The target is antibiotic biosynthesis monooxygenase from Actinomycetes.

Target sequence: MKGSVRVLLHLRVPPGEENRVEDLYHRVSRELEGTPGLLRNELLQGLAVPEEWAVLSEWRDTDAFRAWENGPHHRDATAPLRPYQNRAAGSVFGLYEVRAEY

Starting minibinder sequence: GEEEKEAEKEKLFAQMRGLIAEAVKVSEKIDVKAKKAKKEWEAQKKKTSSKKELKRLKKEYNARIKAIDAMFEGPFDILGAKVDVIVQQLKALN

Here is the predicted structure of the unmutated complex.
């Protein structure tokens, strides 16, 4: 949907920690249940670099994402994965608006 | 050779796991402090229905959370920089 938002939280997951990260992701996702404007989220593992993972979330619009980001539940939903966040790019997440889709 | 490259990768992955374990301990310290702050804020909210007082309490709580996060930004940045070095070493082996 044009105008919807995609958020990509980058993670680094060394071999042997996959199940732990999956368990933490499920805990994060439970904290996200019922969040207004949150349409979907997914845990992704890189195919080219298996240690590079991401959480991809889909939001109805920028206002919905910003309301959550600035709201009271943001920290509970993000804190469990913080140790695995990829901090190399100066930003731990990518934020994109959808301009087109099929 | 390939065997030596794979042995070095495993050494780097073990170092990465160790750094992540340190970051988990930092996160646990943050969680303890943040949960205490939230519990105290919620208890204070129950003692009033004044809009003015509720606004003041929320402002105070937000400031407390910001202070807790700021306390641990440095440790996370240091650990993240160390992980970045390991990732660059892994890339150089490929």
């Amino acid at each position: 949907m044009k105008g919807s938002v995609r958020v990509l939280l980058h993670l680094r997951v060394p071999p042997g920690e996959e199940n732990r990260v999956e368990d933490l992701y499920h805990r994060v996702s439970r904290e996200l249940e019922g969040t207004p404007g949150l349409l979907r989220n997914e845990l992704l593992q890189g195919l080219a670099v298996p240690e590079e993972w991401a959480v991809l979330s889909e939001w109805r619009d920028t206002d919905a994402f910003r309301a959550w980001e600035n709201g009271p539940h943001h920290r509970d939903a993000t804190a469990p994965l913080r140790p695995y966040q990829n901090r190399a790019a100066g930003s731990v997440f990518g934020l994109y608006e959808v301009r087109a889709e099929y | 050779g390939e065997e030596e490259k794979e042995a070095e990768k495993e050494k780097l992955f073990a170092q990465m796991r160790g750094l992540i374990a340190e970051a988990v301990k930092v996160s646990e310290k943050i969680d303890v402090k943040a949960k205490k702050a939230k519990k105290e804020w919620e208890a204070q909210k129950k003692k009033t229905s004044s809009k003015k007082e509720l606004k003041r309490l929320k402002k105070e709580y937000n400031a407390r959370i910001k202070a807790i996060d700021a306390m641990f930004e440095g440790p996370f940045d240091i650990l993240g920089a160390k992980v970045d070095v390991i990732v660059q070493q892994l890339k150089a082996l490929n």

All structures and effects are computed rather than measured, with each effect drawn from a comparison of predicted interfaces.

What does A23I, in the binder's first helix, do to the starting design?

Predicted affinity holds about level, so the starting design remains the template, the best design so far on which each step is made. Alanine and isoleucine both rest against target P83. The binder gains contacts with target R82 through S27, I30 and D31, while its F13 leaves target E51, for no net benefit.

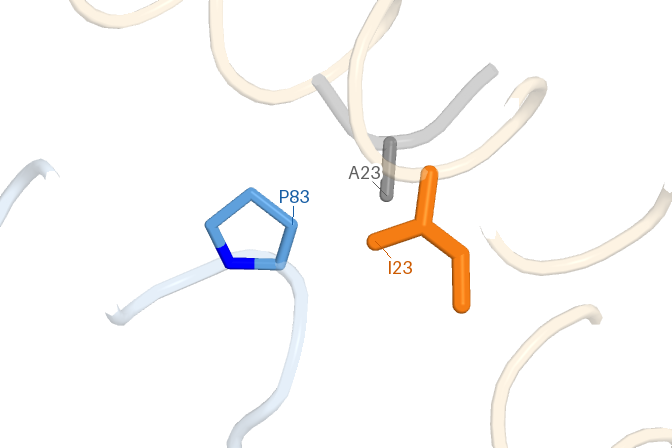
Binder A23I beside target P83, with the old side chain in gray, the new one in orange and target residues in blue. Dashes in these pictures mark polar contacts in a single prediction; a bond that most other predictions lack is treated as absent in the text.

How does the binder fare with I20L+D31I, both in the first helix?

Predicted affinity falls sharply. Binder L20 keeps the isoleucine's contacts with target P14 and Y84 and adds P83. Binder I31 lies against target A79 and P80, where the aspartate only grazed A79. The binder also shifts, so the added nonpolar contacts may come at the expense of the overall fit. Neither substitution can be blamed alone.

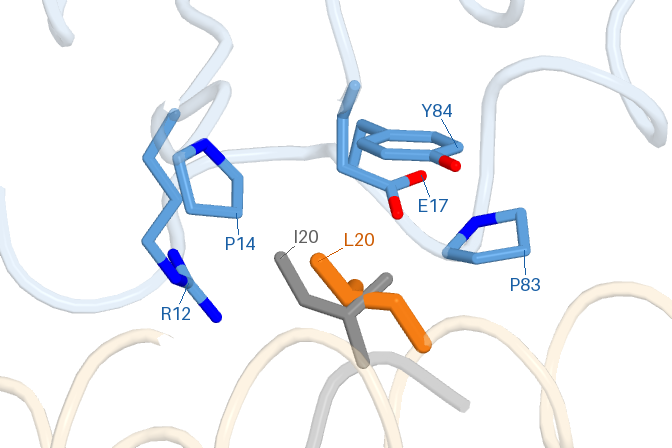
Binder I20L with target R12, P14, E17, P83 and Y84.

What happens when F13Y adds a hydroxyl to a ring in the first helix?

The predicted effect is roughly neutral. The ring stays against target P15, and its packing against target E51 gives way to a hydrogen bond. Elsewhere, binder E73 forms a salt bridge with target R87 and binder I65 parts from target R75, changes that may offset each other.

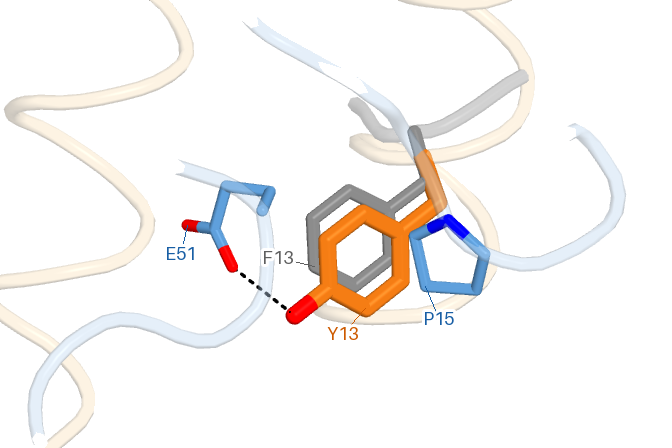
Binder F13Y next to target P15 and E51.

What comes of A23Y+G80Y, which puts a tyrosine on each helix?

This step has a negative predicted effect. Binder Y23 reaches target R82 as well as P83. Position 80, previously without a stable partner, now hydrogen-bonds to the backbone of target R82 and leans on R87. However, binder S27, I65 and F76 lose their contacts with target P83, R75 and R82, respectively, suggesting that the bulky rings displace existing packing.

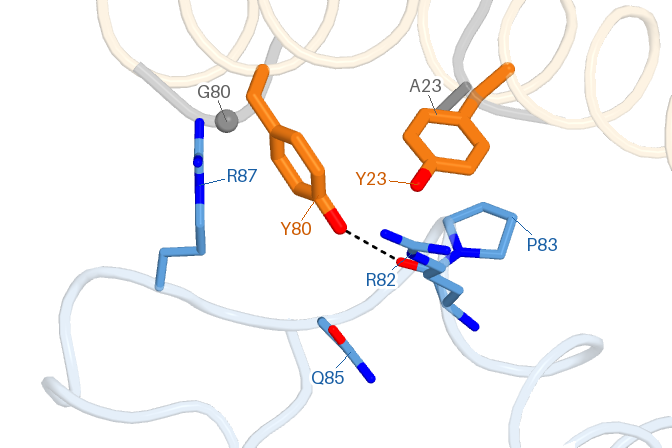
Binder A23Y+G80Y with target R82, P83, Q85 and R87.

How does R17I+I65L, with a substitution in each helix, compare with the template?

Predicted affinity falls steeply, and the binder can no longer be placed reliably. In the template, binder R17 lies along target P14 and E17 and hydrogen-bonds to the backbone of P15, while binder I65 touches target R75. An isoleucine side chain cannot make that hydrogen bond, a plausible cause, although I65L may contribute.

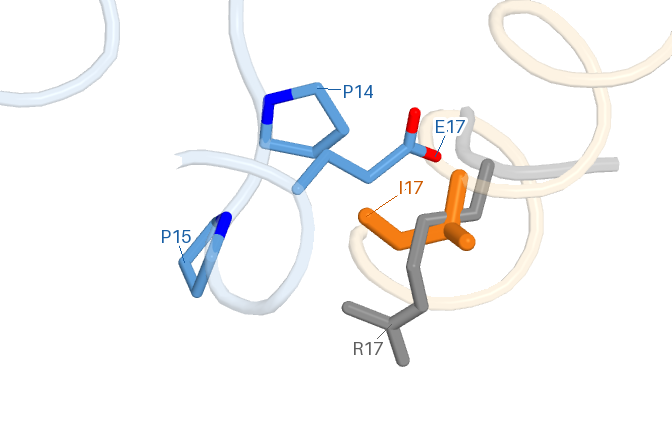
Binder R17I overlaid on the template's pose, with target P14, P15 and E17.

What about R17A+D69F, which removes a charge from each helix?

The predicted effect is strongly negative, and the bound arrangement becomes uncertain. Alanine lacks the reach and hydrogen-bonding groups of binder R17, and phenylalanine cannot reproduce the salt bridge from binder D69 to target R75. Either loss could account for the result.

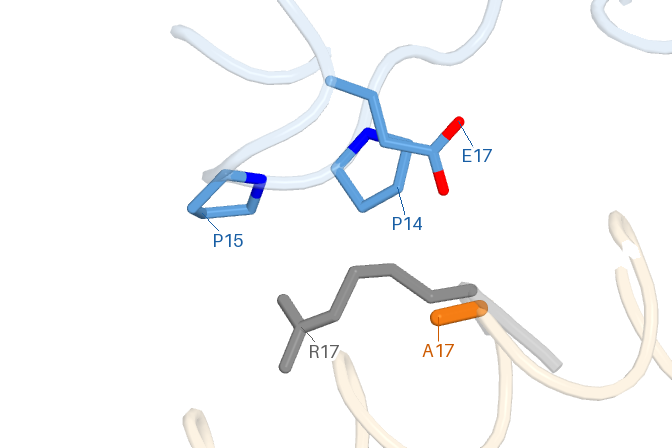
Binder R17A overlaid on the template's pose, near target P14, P15 and E17.

What does S27K do in the first helix?

It brings a large fall in predicted affinity, with no dependable binding position. The template's small serine sits against target P83. There may be too little room for lysine, and its positive charge may be unwelcome near target R82.

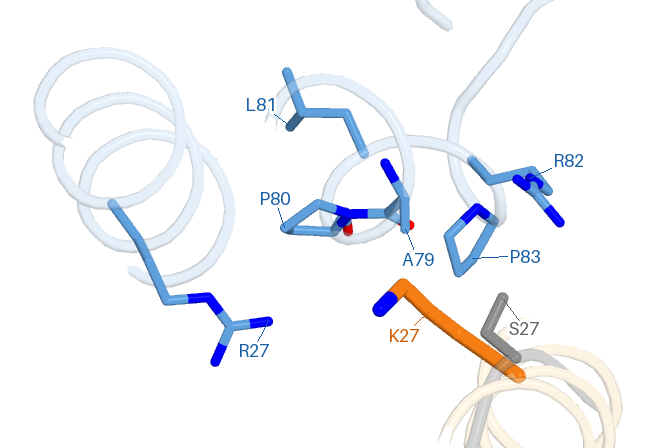
Binder S27K placed on the template's pose, with target R27, A79, P80, L81, R82 and P83.

How does the first helix take the shorter side chain of I20V?

Predicted affinity is about unchanged. Valine touches target P14 and Y84 just as isoleucine does, so a smaller branched hydrophobic residue appears sufficient. Binder I30 picks up target R82 while binder F13 loses target E51, and the template stays the same.

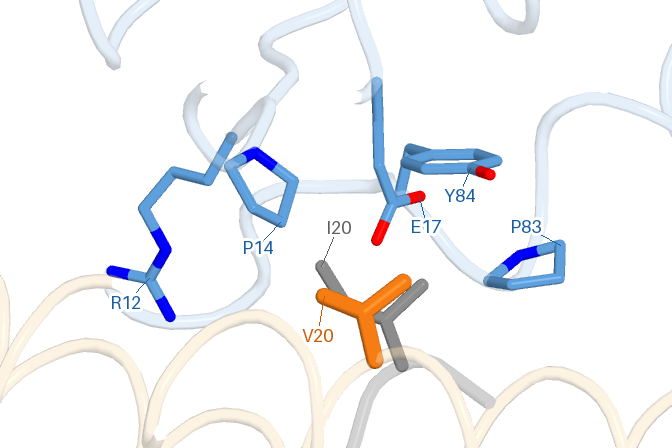
Binder I20V among target R12, P14, E17, P83 and Y84.

What is the effect of R17W, in the first helix?

Predicted affinity falls a long way, and no trustworthy bound structure emerges. This step isolates position 17. Tryptophan offers ample surface, but its rigid ring probably cannot follow arginine's path past target P14 and E17 to the P15 backbone. It also lacks a positive charge to complement target E17, as do the isoleucine and alanine tried here.

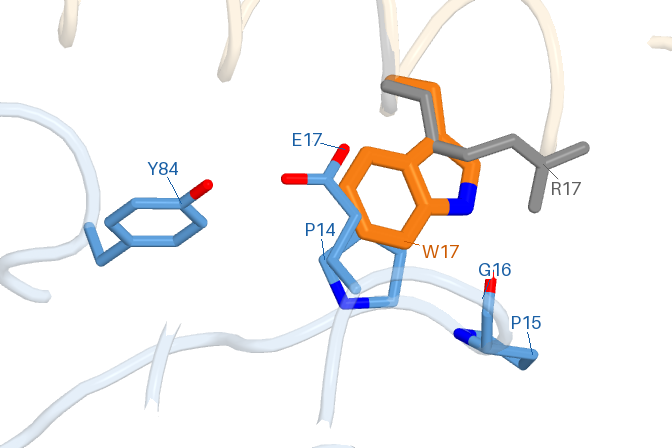
Binder R17W set on the template's pose, with target P14, P15, G16, E17 and Y84.

What follows from I30R+V87A, in the first and second helices respectively?

Predicted affinity rises, and this variant becomes the template. Binder I30 only brushed target R75 and R82, whereas R30 forms a salt bridge with target D76. Binder A87 keeps the valine's contact with target R12. In addition, binder Y61 hydrogen-bonds to target D76, binder N62 meets target P72, and binder E73 pairs with target R82. The charge pairing at D76 is an appealing explanation, but the substitutions are not tested separately.

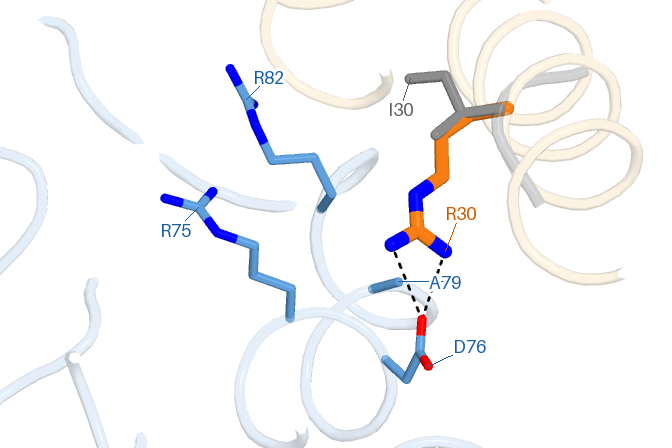
Binder I30R with target R75, D76, A79 and R82.

How does this template respond to K35A+I65S, one in each helix?

The predicted effect is positive, and both substitutions are carried forward. Binder position 35 makes no lasting contact as either lysine or alanine. In the second helix, I65 rested against target R75, which the smaller, polar S65 only skims. These contacts do not explain the gain.

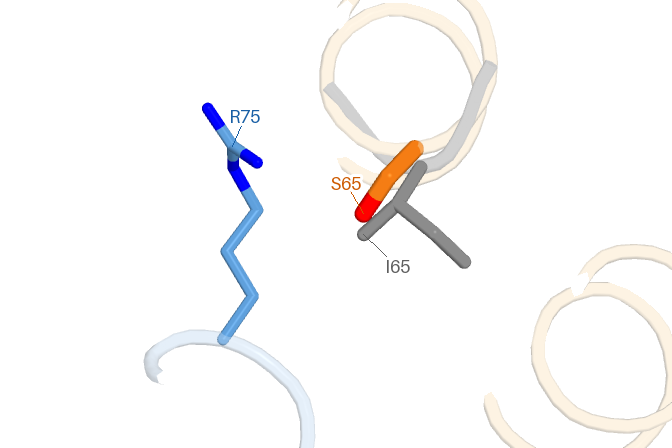
Binder I65S beside target R75.

What does S27G+K45L change in the first helix?

Predicted affinity hardly moves, and the template is kept. Glycine gives up the serine's contact with target P83, while binder position 45 has no regular partner before or after. The serine contact therefore seems dispensable, which fits the idea that small size matters most at position 27.

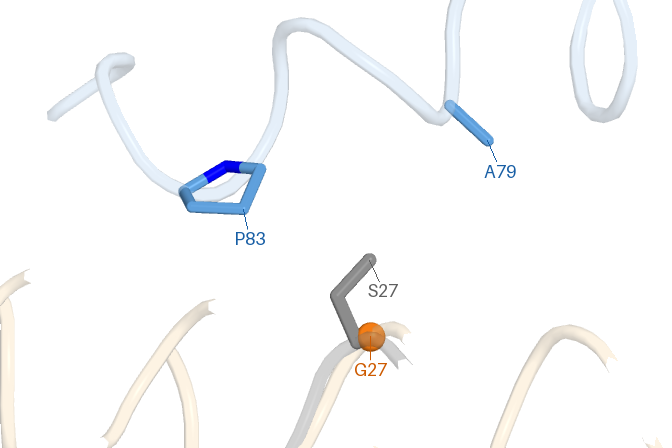
Binder S27G near target A79 and P83.

Where does V24I+Y61R, spanning both helices, leave the design?

The predicted effect is close to neutral. Isoleucine preserves the valine's nonpolar contact with target P83. Binder R61 still lies against target P72 but lacks the tyrosine's hydrogen bond to target D76, so that bond appears not to be essential in this combination.

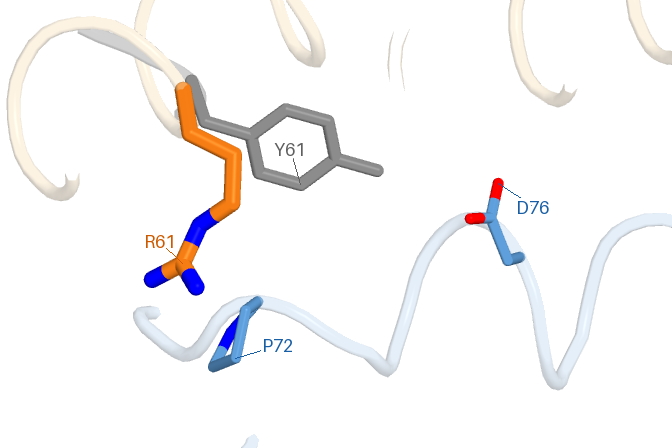
Binder Y61R with target P72 and D76.

What happens when D69E lengthens an acidic side chain in the second helix?

Predicted affinity falls sharply, leaving the binder's placement in doubt. In the current template, binder D69 sits against target R75. Glutamate keeps the charge and adds just a methylene group, which suggests that this site depends on side-chain length and shape.

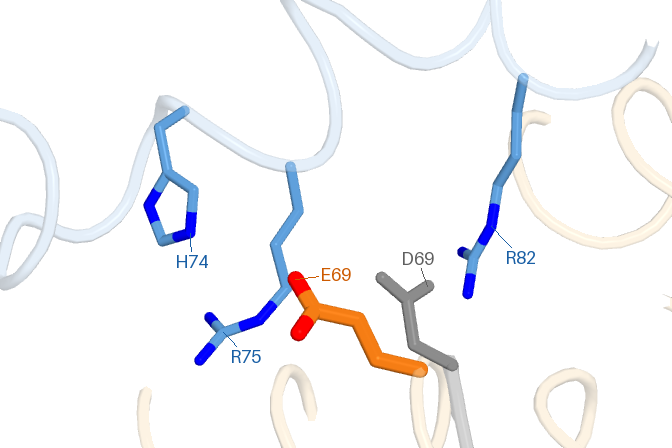
Binder D69E overlaid on the template's pose, with target H74, R75 and R82.

How does V24E+Y61F, with a substitution in each helix, turn out?

Its predicted effect is strongly negative, and the complex cannot be modelled with confidence. V24E puts a charge where valine met the nonpolar ring of target P83, and Y61F removes the hydroxyl that bonded to target D76. Since V24I+Y61R tolerates losing that bond, the glutamate is the likelier cause, though it is not tested alone.

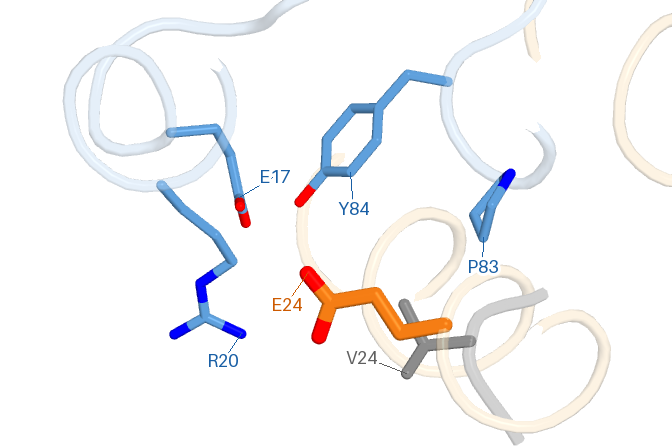
Binder V24E placed on the template's pose, with target E17, R20, P83 and Y84.

What results from V24M+S27D, on neighboring turns of the first helix?

Predicted affinity falls far below the template's. Binder M24 extends beyond target P83 to R20 and Y84, and binder D27 stays on P83 as the serine did. Binder D69 regains its salt bridge with target R75, but binder R30 and Y61 lose their bonds to target D76, and binder K58 leaves target P72. The larger side chains at P83 may be disturbing this adjacent patch.

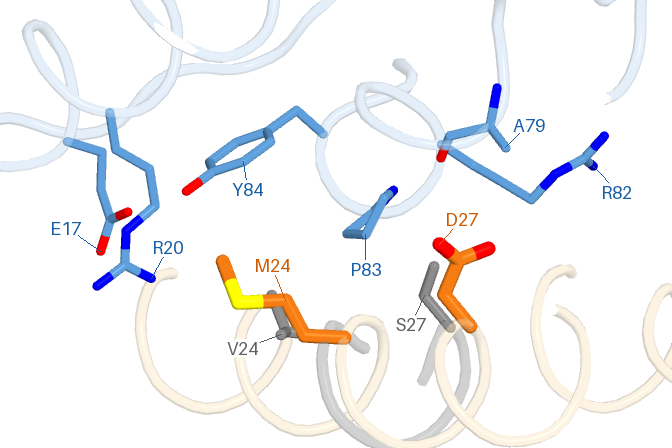
Binder V24M+S27D with target E17, R20, A79, R82, P83 and Y84.

What does the second helix make of D69W+V83W?

The predicted effect is large and negative, with no convincing placement on the target. In the template, binder D69 adjoins target R75, and binder V83 scarcely reaches target R12. Crowding at position 69 would fit the results with phenylalanine and glutamate there, but W83 may share the responsibility.

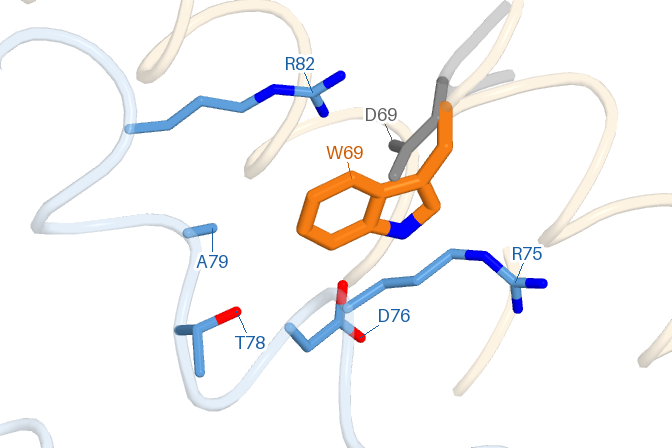
Binder D69W set on the template's pose, with target R75, D76, T78, A79 and R82.

How does F13Y+K25A, in the first helix, compare?

Predicted affinity falls. Binder Y13 keeps target P15 and E51 and adds a hydrogen bond to E51, but loses the phenylalanine's contact with P14. Binder position 25 has no consistent partner either way. Binder R30 and D69 gain interactions around target R75 and A79, while binder K58 loses target P72. F13Y alone was neutral earlier, so the fall could reflect K25A or the changed template.

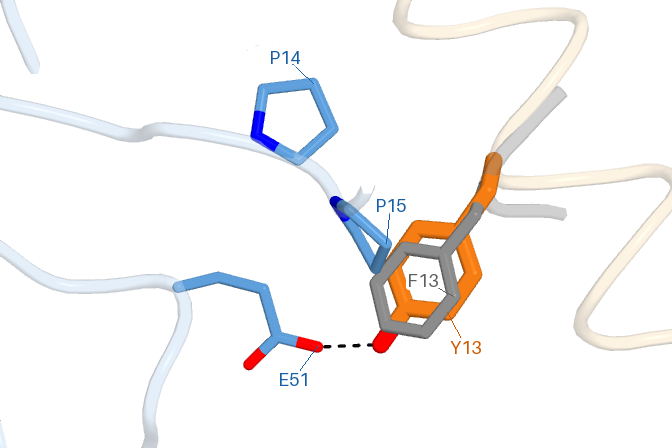
Binder F13Y beside target P14, P15 and E51.

What happens when K58E reverses a charge in the second helix?

Predicted affinity rises, and the substitution joins the template. Lysine and glutamate both lie against target P72, so the contact itself does not explain the rise. A negative charge may better suit a target surface bearing R75, R82 and R87.

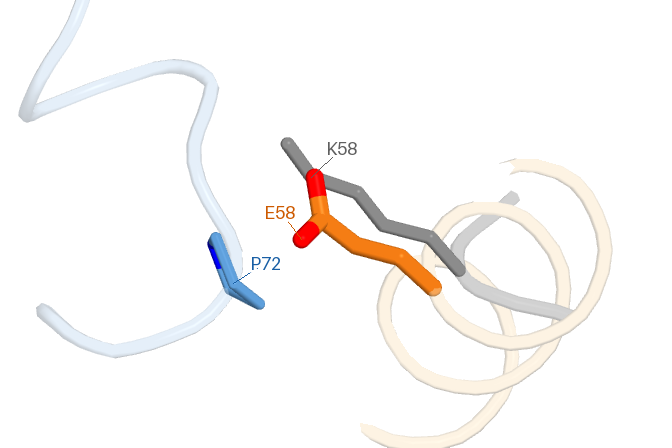
Binder K58E next to target P72.

Which design comes out best overall?

It carries I30R+K35A+K58E+I65S+V87A. Its predicted affinity is far above that of the starting design, and its interface is modelled with confidence.

Final sequence: GEEEKEAEKEKLFAQMRGLIAEAVKVSEKRDVKAAKAKKEWEAQKKKTSSKKELKRLEKEYNARSKAIDAMFEGPFDILGAKVDVIAQQLKALN

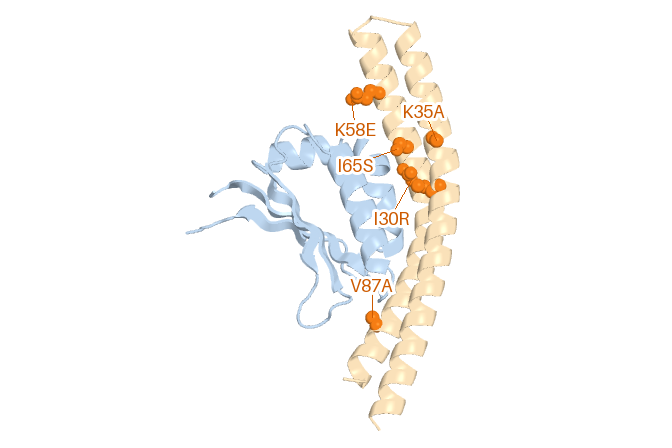
The whole final complex, with the target in pale blue, the binder in pale orange and the side chains that differ from the start as orange spheres.

What does this target want from a binder?

On the first helix, the predictions favor arginine at position 17, lying along target P14 and E17 and bonding to the P15 backbone. Hydrophobic binder residues F13, M16 and I20 gather around target P14, and valine also serves at 20. Binder A23, V24 and S27 cover target P83, with isoleucine tolerated at 23 or 24 and a small residue preferred at 27.

Further along, the favored design meets target D76 with a salt bridge from R30 and a hydrogen bond from Y61, and surrounds target P72 with W41, E58, Y61 and N62. Its second helix offers mostly polar and acidic side chains to the target's arginines. Binder N62 and S65 hydrogen-bond to target R75 in the final model, with K66 and the short D69 alongside, and binder E73 and D77 form salt bridges with target R87. Binder F76 and A87 add nonpolar contacts with target R82 and R12, respectively.

The predictions disfavor replacing binder R17, enlarging D69 even to glutamate, and placing lysine at 27. Paired substitutions also suggest caution with acidic residues at 24 or 27 and bulky rings at 23 and 80. Several variants add contacts yet lose predicted affinity, so a new contact appears worthwhile only when the rest of the interface stays seated.